The starting design was a 121-residue nanobody with no settled way of sitting on its target, the ATP-dependent Clp protease adapter protein ClpS from the Rhizobium/Agrobacterium group. All structures here were computed rather than measured, so every effect on binding is a prediction.

Target sequence: MPQKVIVGQPKVKTRPKLEQPRLYKVILTNDDYTPREFVTIVLKAVFRMSEETGNRVMMTAHRFGSAVVVVCTKDIAETKSTEANDLAKEAGFPLLFTIEPEE

Starting binder: DVQLVESGGGLVQPGGSLRLSCAASGFTFSIAIMGWFRQAPGKEREFIGAIIIKTGKTYYEVSEKGRFTISRDNSKNTLYLQMNSLRPEDTAVYYCAAFARPPDQPSTAYWGQGTLVTVSS

Predicted structure:
Amino acid sequence: MPQKVIVGQPKVKTRPKLEQPRLYKVILTNDDYTPREFVTIVLKAVFRMSEETGNRVMMTAHRFGSAVVVVCTKDIAETKSTEANDLAKEAGFPLLFTIEPEE
Amino acid sequence: DVQLVESGGGLVQPGGSLRLSCAASGFTFSIAIMGWFRQAPGKEREFIGAIIIKTGKTYYEVSEKGRFTISRDNSKNTLYLQMNSLRPEDTAVYYCAAFARPPDQPSTAYWGQGTLVTVSS
């Protein structure tokens, strides 16, 4: 007859797990009106992407409806998405970056 | 009607300098985002840098940082590209672009005709 193993289960012998800041995804949503070159400029200028990476992210959004641009802390995600959206708004494009928690 | 007219291209020796101009009309220049691109024969068009005209804030492709400078003159509706320390691999047709919302026209990319820069001995 199995009994509950009371002794020694479970034991935590390591220091407590360090708490990590909650991470957020910055999401680029596809639209059919924003020129590809502008999308790439924003990805390079705001998110520091290479030409190749920026084009790949832009094409992912085109093909699948959206793309993850970066995963970072909430403050950075809010700052970067706001900067990108403001550039788009100034130029008159519907380009949209949003954030959501990574979980 | 949106028009972008590049000028200032030509033949220059390696190590030389050249300033390109892009005269713009047909949209509100002061709120535009503008950029410089180039295309060498047999290659894809390549981003050089961009400027937010309203603030003057510039962004460059990393490999061009330090040799090329983008500026503008709001009073002349003109975008500039200062190119220094020119090399043969800088030989290309240079294009300006405007990402703007003109009256009664679509918001899209508008391109100039290009100006040829040749860097050769």

Each trial mutated the incumbent, meaning the best binder so far, and was compared with it. Residues are numbered sequentially along each chain, not by an antibody scheme.

## Trial 1: Lys54Trp + Ala109Lys

This pair put a large aromatic ring in the binder's CDR2 loop and a positive charge in CDR3. Neither original residue had contacts that could be assigned. The predicted effect on the binder's hold: looser. The variant also lacked a reliable placement, and the loss could not be pinned on either mutation.

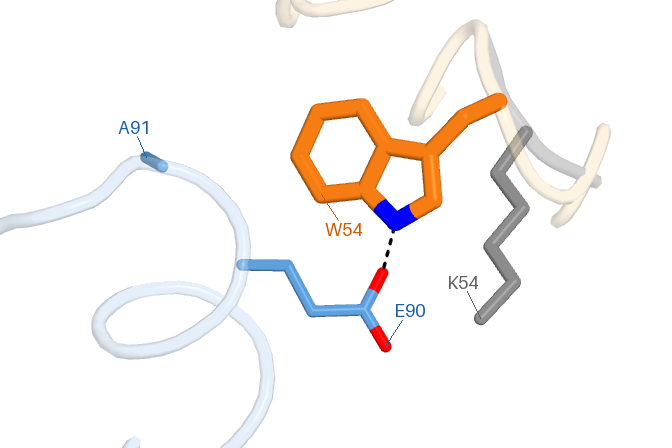
Lys54Trp, with the old side chain in gray, the new one in orange, and target residues Glu90 and Ala91 in blue. Throughout, dashed lines are the polar contacts of just the one model drawn; the text goes by what most predictions agree on, which may be fewer bonds.

## Trial 2: Arg101Asn

In CDR3, a long, positive arginine with no known partner became a short, neutral asparagine. Predicted affinity decreased relative to the incumbent. Reach or charge may have mattered, but the complex remained too uncertain to say.

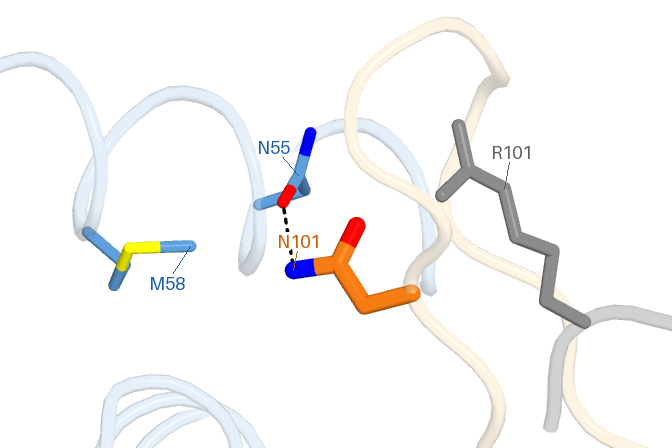
Arg101Asn near target Asn55 and Met58, with the old binder laid onto the new pose.

## Trial 3: Lys54Asn

The binder's Lys54, its contacts still undefined, now changed on its own to a small amide. In a word, the prediction was worse. No dependable pose emerged to explain why asparagine served less well than lysine.

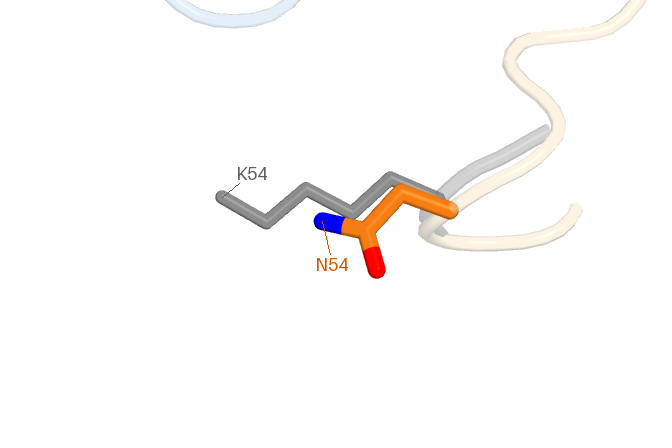
Lys54Asn, with the old binder laid onto the new pose and no target residue close enough to draw.

## Trial 4: Lys54Ile + Tyr59Asp

Two CDR2 residues without established contacts changed together, a lysine to a branched hydrophobic residue and a tyrosine to a small acid. The model said the pair weakened the interface. The binder's position stayed unresolved, and either the lost ring or the more negative loop could have contributed.

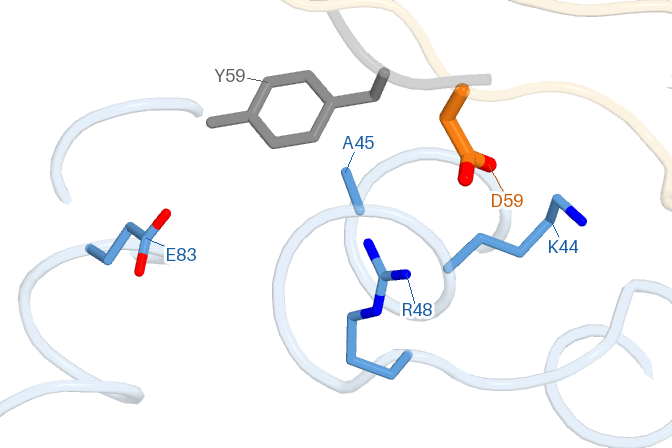
Tyr59Asp with target Lys44, Ala45, Arg48 and Glu83.

## Trial 5: Phe99Glu

Phe99 in CDR3, which could not be placed against the target, exchanged its ring for a carboxylate. The computed hold became looser. Glutamate had no trustworthy contacts either, though a charged group would be a poor substitute if this position needed to cover a nonpolar surface.

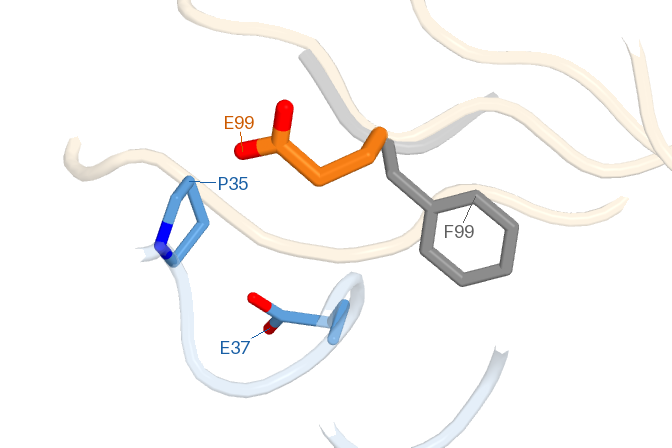
Phe99Glu near target Pro35 and Glu37, with the old binder laid onto the new pose.

## Trial 6: Phe99Asn + Ser107Val

The same phenylalanine became asparagine, while a CDR3 serine, also without assigned partners, became valine. Affinity was predicted to fall, leaving the starting design as the incumbent. The pose was again uncertain. The result fit a need for the ring at binder position 99, but the valine could also have been responsible.

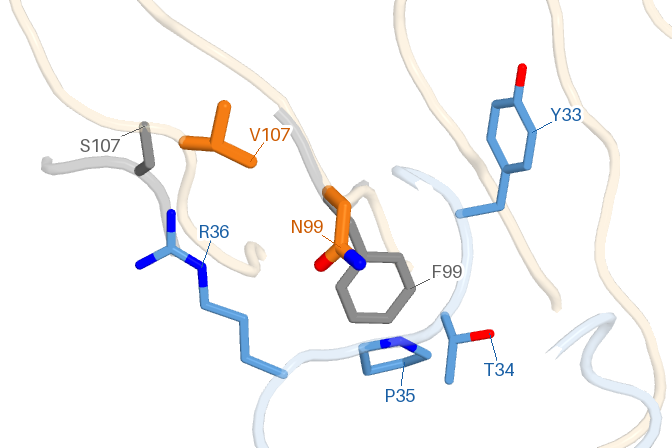
Phe99Asn + Ser107Val near target Tyr33, Thr34, Pro35 and Arg36, with the old binder laid onto the new pose.

## Trial 7: Thr108Ser

This mutation removed a methyl group from a CDR3 threonine with no defined contacts, keeping its hydroxyl. The one-word summary of the prediction was better, and the variant became the incumbent.

The binder now took a well-defined position, with its Ser108 brushing target Pro35 and Phe93. Such light contact seemed unlikely to supply much grip. Removing the branch beside the backbone may instead have let the loop settle against the target.

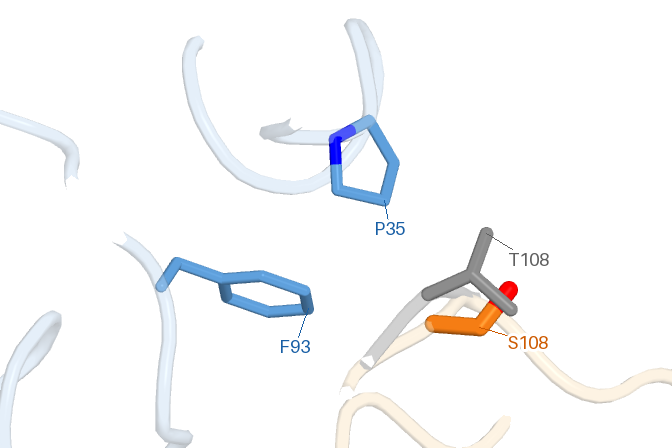
Thr108Ser with target Pro35 and Phe93.

## Trial 8: Pro106Ser

Nearby in CDR3, Pro106 made no lasting contact with the target and was replaced by serine. According to the model, this greatly weakened the interface. The binder could no longer be placed reliably. Proline restricts backbone rotation, so it may have held the loop in a useful shape without needing to touch the target itself.

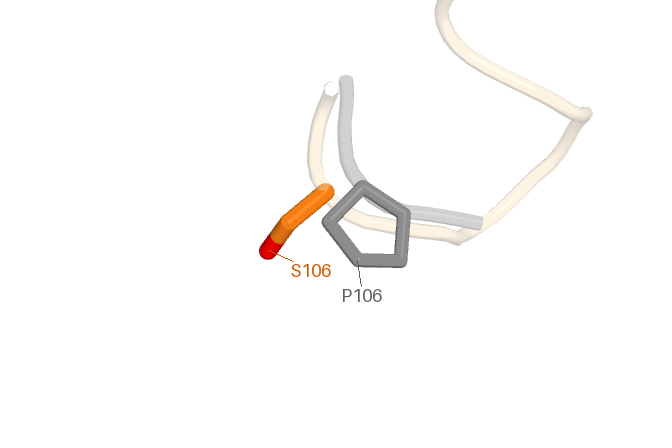
Pro106Ser, with no target residue near enough to be shown.

## Trial 9: Ile52Val

Ile52 in CDR2 rested against target Leu87, and valine shortened it by one carbon. The predicted effect was a tighter hold, so the mutation was carried forward.

Val52 only grazed target Leu87. Elsewhere, binder Val62 came to lie against target Arg48, while binder Ser107 lost a hydrogen bond to the backbone of target Gly92. The smaller side chain perhaps allowed the binder to reseat itself, giving up some contact for a better overall fit.

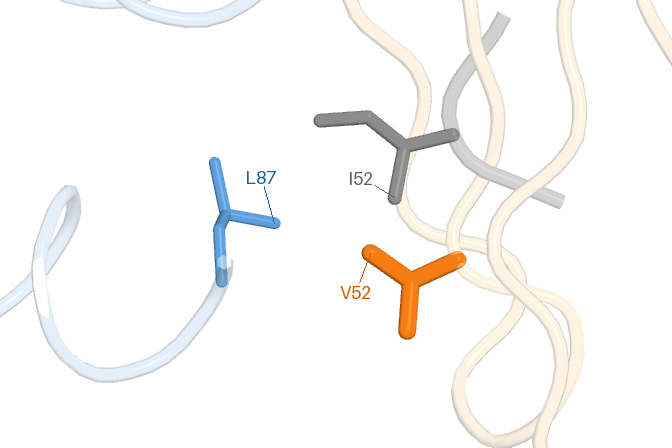
Ile52Val beside target Leu87.

## Trial 10: Ala50Tyr + Ser107Leu

Both mutations added bulk. Ala50 in CDR2 sat against target Ile41, while Ser107 in CDR3 hydrogen-bonded to the backbone of target Ala91 and nestled against the target's Gly92 and Phe93. Computed affinity dropped sharply. The variant had no clear pose, plausibly because one or both sites lacked room. Leucine also had no hydroxyl to offer the target's backbone.

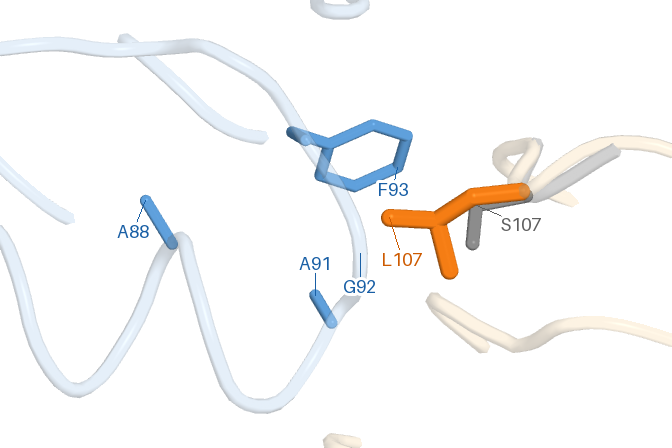
Ser107Leu with target Ala88, Ala91, Gly92 and Phe93, the variant laid onto the earlier design's pose.

## Trial 11: Arg101His

Arg101 in CDR3, which only skimmed target Gly92, became histidine. Put briefly, the prediction was far worse. The binder's placement became uncertain, a loss that the faint original contact did not explain. Since asparagine had also fared worse here, arginine's length or charge may have supported the loop or favored the approach to an acidic part of the target.

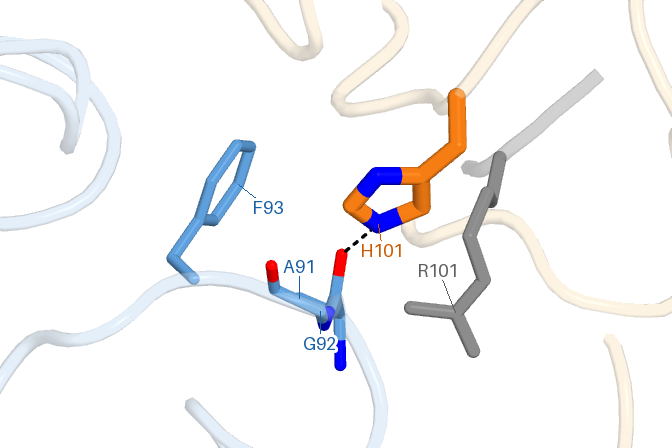
Arg101His with target Ala91, Gly92 and Phe93.

## Trial 12: Ile31Ser + Asp104Gly

Ile31 in CDR1 lightly touched target Glu90, and Asp104 in CDR3 had no consistent partner. The model said that replacing them with serine and glycine strengthened the interface, and both mutations joined the incumbent.

The contacts offered no explanation: Ser31 still just reached target Glu90, and Gly104 had no regular contact. Removing an exposed hydrophobic group, dropping a negative charge or easing a turn could each have helped, but neither mutation was tested alone.

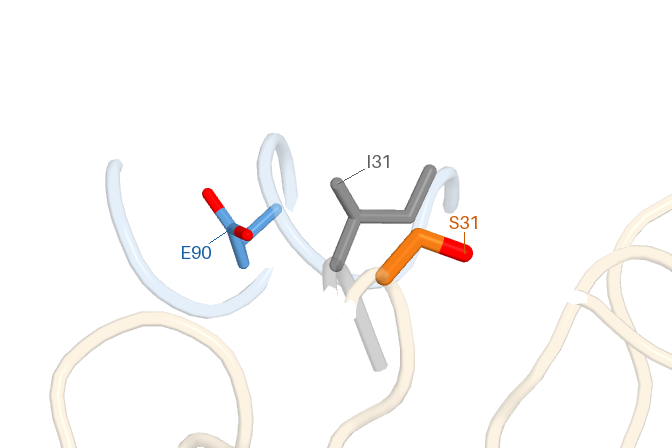
Ile31Ser beside target Glu90.

## Trial 13: Ser107Asp

The binder's Ser107 now changed by itself, to aspartate. It had been hydrogen-bonded to the backbone of target Ala91 and tucked against target Gly92 and Phe93. The modelled hold became much looser.

Asp107 lost the hydrogen bond and kept only glancing contact with those last two residues. Binder Arg101 leaned more closely on target Gly92, which did not compensate. A likely reason is that serine can donate a hydrogen bond to a backbone carbonyl, whereas a charged aspartate cannot and is costly to bury.

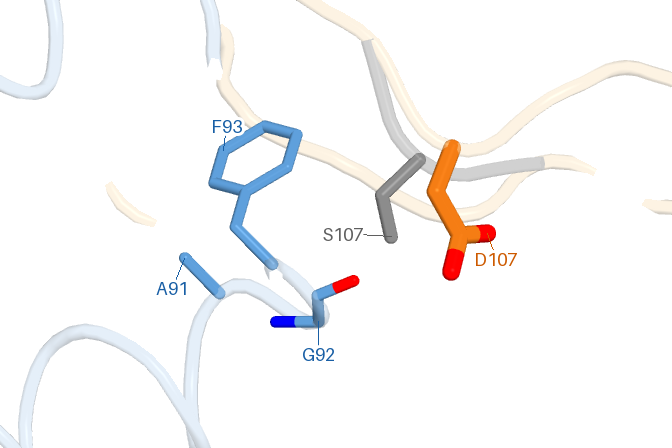
Ser107Asp with target Ala91, Gly92 and Phe93.

## Trial 14: Ser31His

Ser31 in CDR1, in marginal contact with target Glu90, was exchanged for the larger histidine. Predicted affinity was roughly maintained, and the incumbent kept its serine. His31 met the same glutamate just as lightly, suggesting an edge position with room for polar side chains of different sizes.

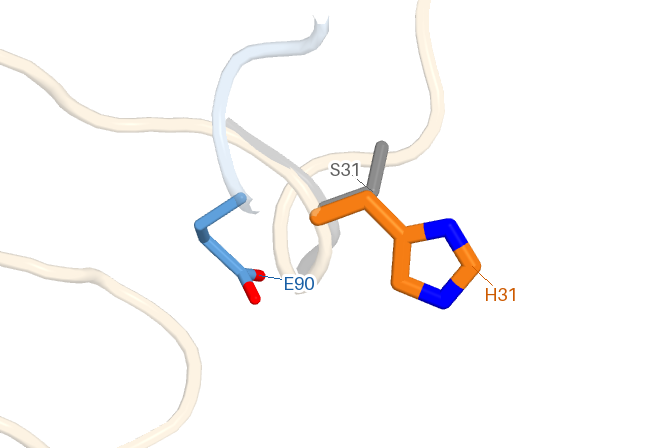
Ser31His beside target Glu90.

## Trial 15: Tyr59Leu + Ser107Ile

Tyr59 in CDR2 lay across target Ala45, Glu83 and Leu87 and hydrogen-bonded to that glutamate. Ser107 in CDR3 still engaged target Ala91, Gly92 and Phe93. With both made aliphatic, the short version of the prediction was much worse.

No reliable pose remained. Each mutation removed a hydroxyl from a hydrogen-bonding residue and altered its shape, so either could have done the damage.

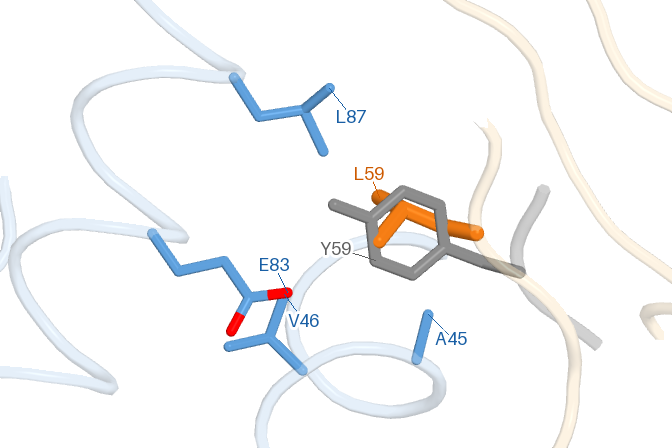
Tyr59Leu with target Ala45, Val46, Glu83 and Leu87.

## Trial 16: Lys54His

Lys54 in CDR2, which just reached target Glu90, became histidine. The model said the interface was about as strong as before, and the incumbent stayed.

His54 formed a hydrogen bond to target Glu90, but the backbone hydrogen bond between binder Tyr60 and target Arg48 disappeared. The gain and loss may have cancelled, which is a reason to look across the whole interface when judging a new bond.

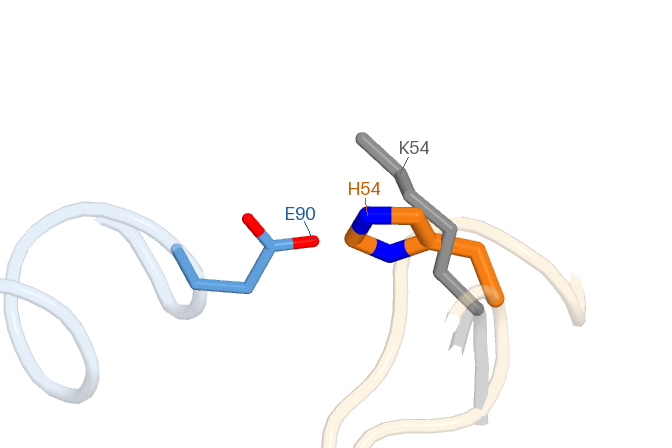
Lys54His beside target Glu90.

## What this target wanted

The best design came from trial 12 and carried Ile31Ser + Ile52Val + Asp104Gly + Thr108Ser. It was predicted to bind far better than the start, with a confidently modelled interface.

Final binder: DVQLVESGGGLVQPGGSLRLSCAASGFTFSSAIMGWFRQAPGKEREFIGAIVIKTGKTYYEVSEKGRFTISRDNSKNTLYLQMNSLRPEDTAVYYCAAFARPPGQPSSAYWGQGTLVTVSS

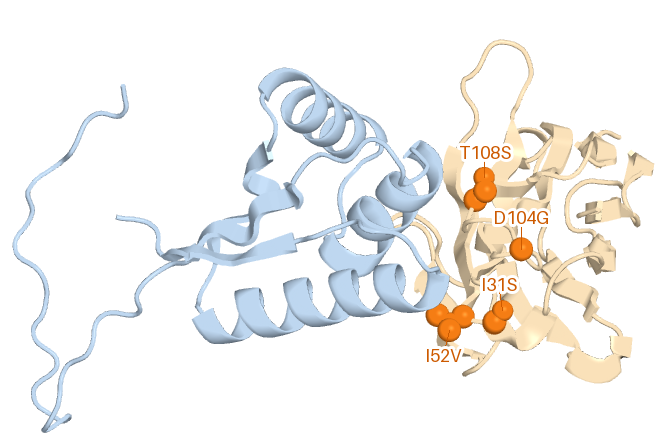
The final complex, with the target in pale blue, the binder in pale orange and side chains that differ from the start as orange spheres.

The predictions favored hydrophobic cover for the target's helices. Binder Phe99 lay against target Glu37, Phe38, Ile41 and Phe93, and the binder's Phe37, Phe47 and Ala50 gathered around the same Ile41. Binder Ile33 spanned target Phe38, Leu87, Glu90 and Ala91, while the compact Val52 of CDR2 ended up against target Glu90. Binder Tyr59 supplied both a ring for packing and a hydrogen bond to target Glu83.

Around this core, binder Glu61 formed a salt bridge with target Lys44, and binder Tyr60 and Val62 held target Arg48. Binder Ala109 and Trp111 met target Pro35 and Glu37, respectively. Binder Glu44 sat near target Glu51, a possible repulsion that went untested.

In CDR3, the predictions favored proline at 106, arginine at 101, serine over threonine at 108, and a small hydrogen-bond donor at 107 facing the backbone of target Ala91. They disfavored acids at binder positions 99 and 107. On the less certain evidence of paired mutations, they also argued against adding bulk at 50 or 107 and against giving up the tyrosine at 59.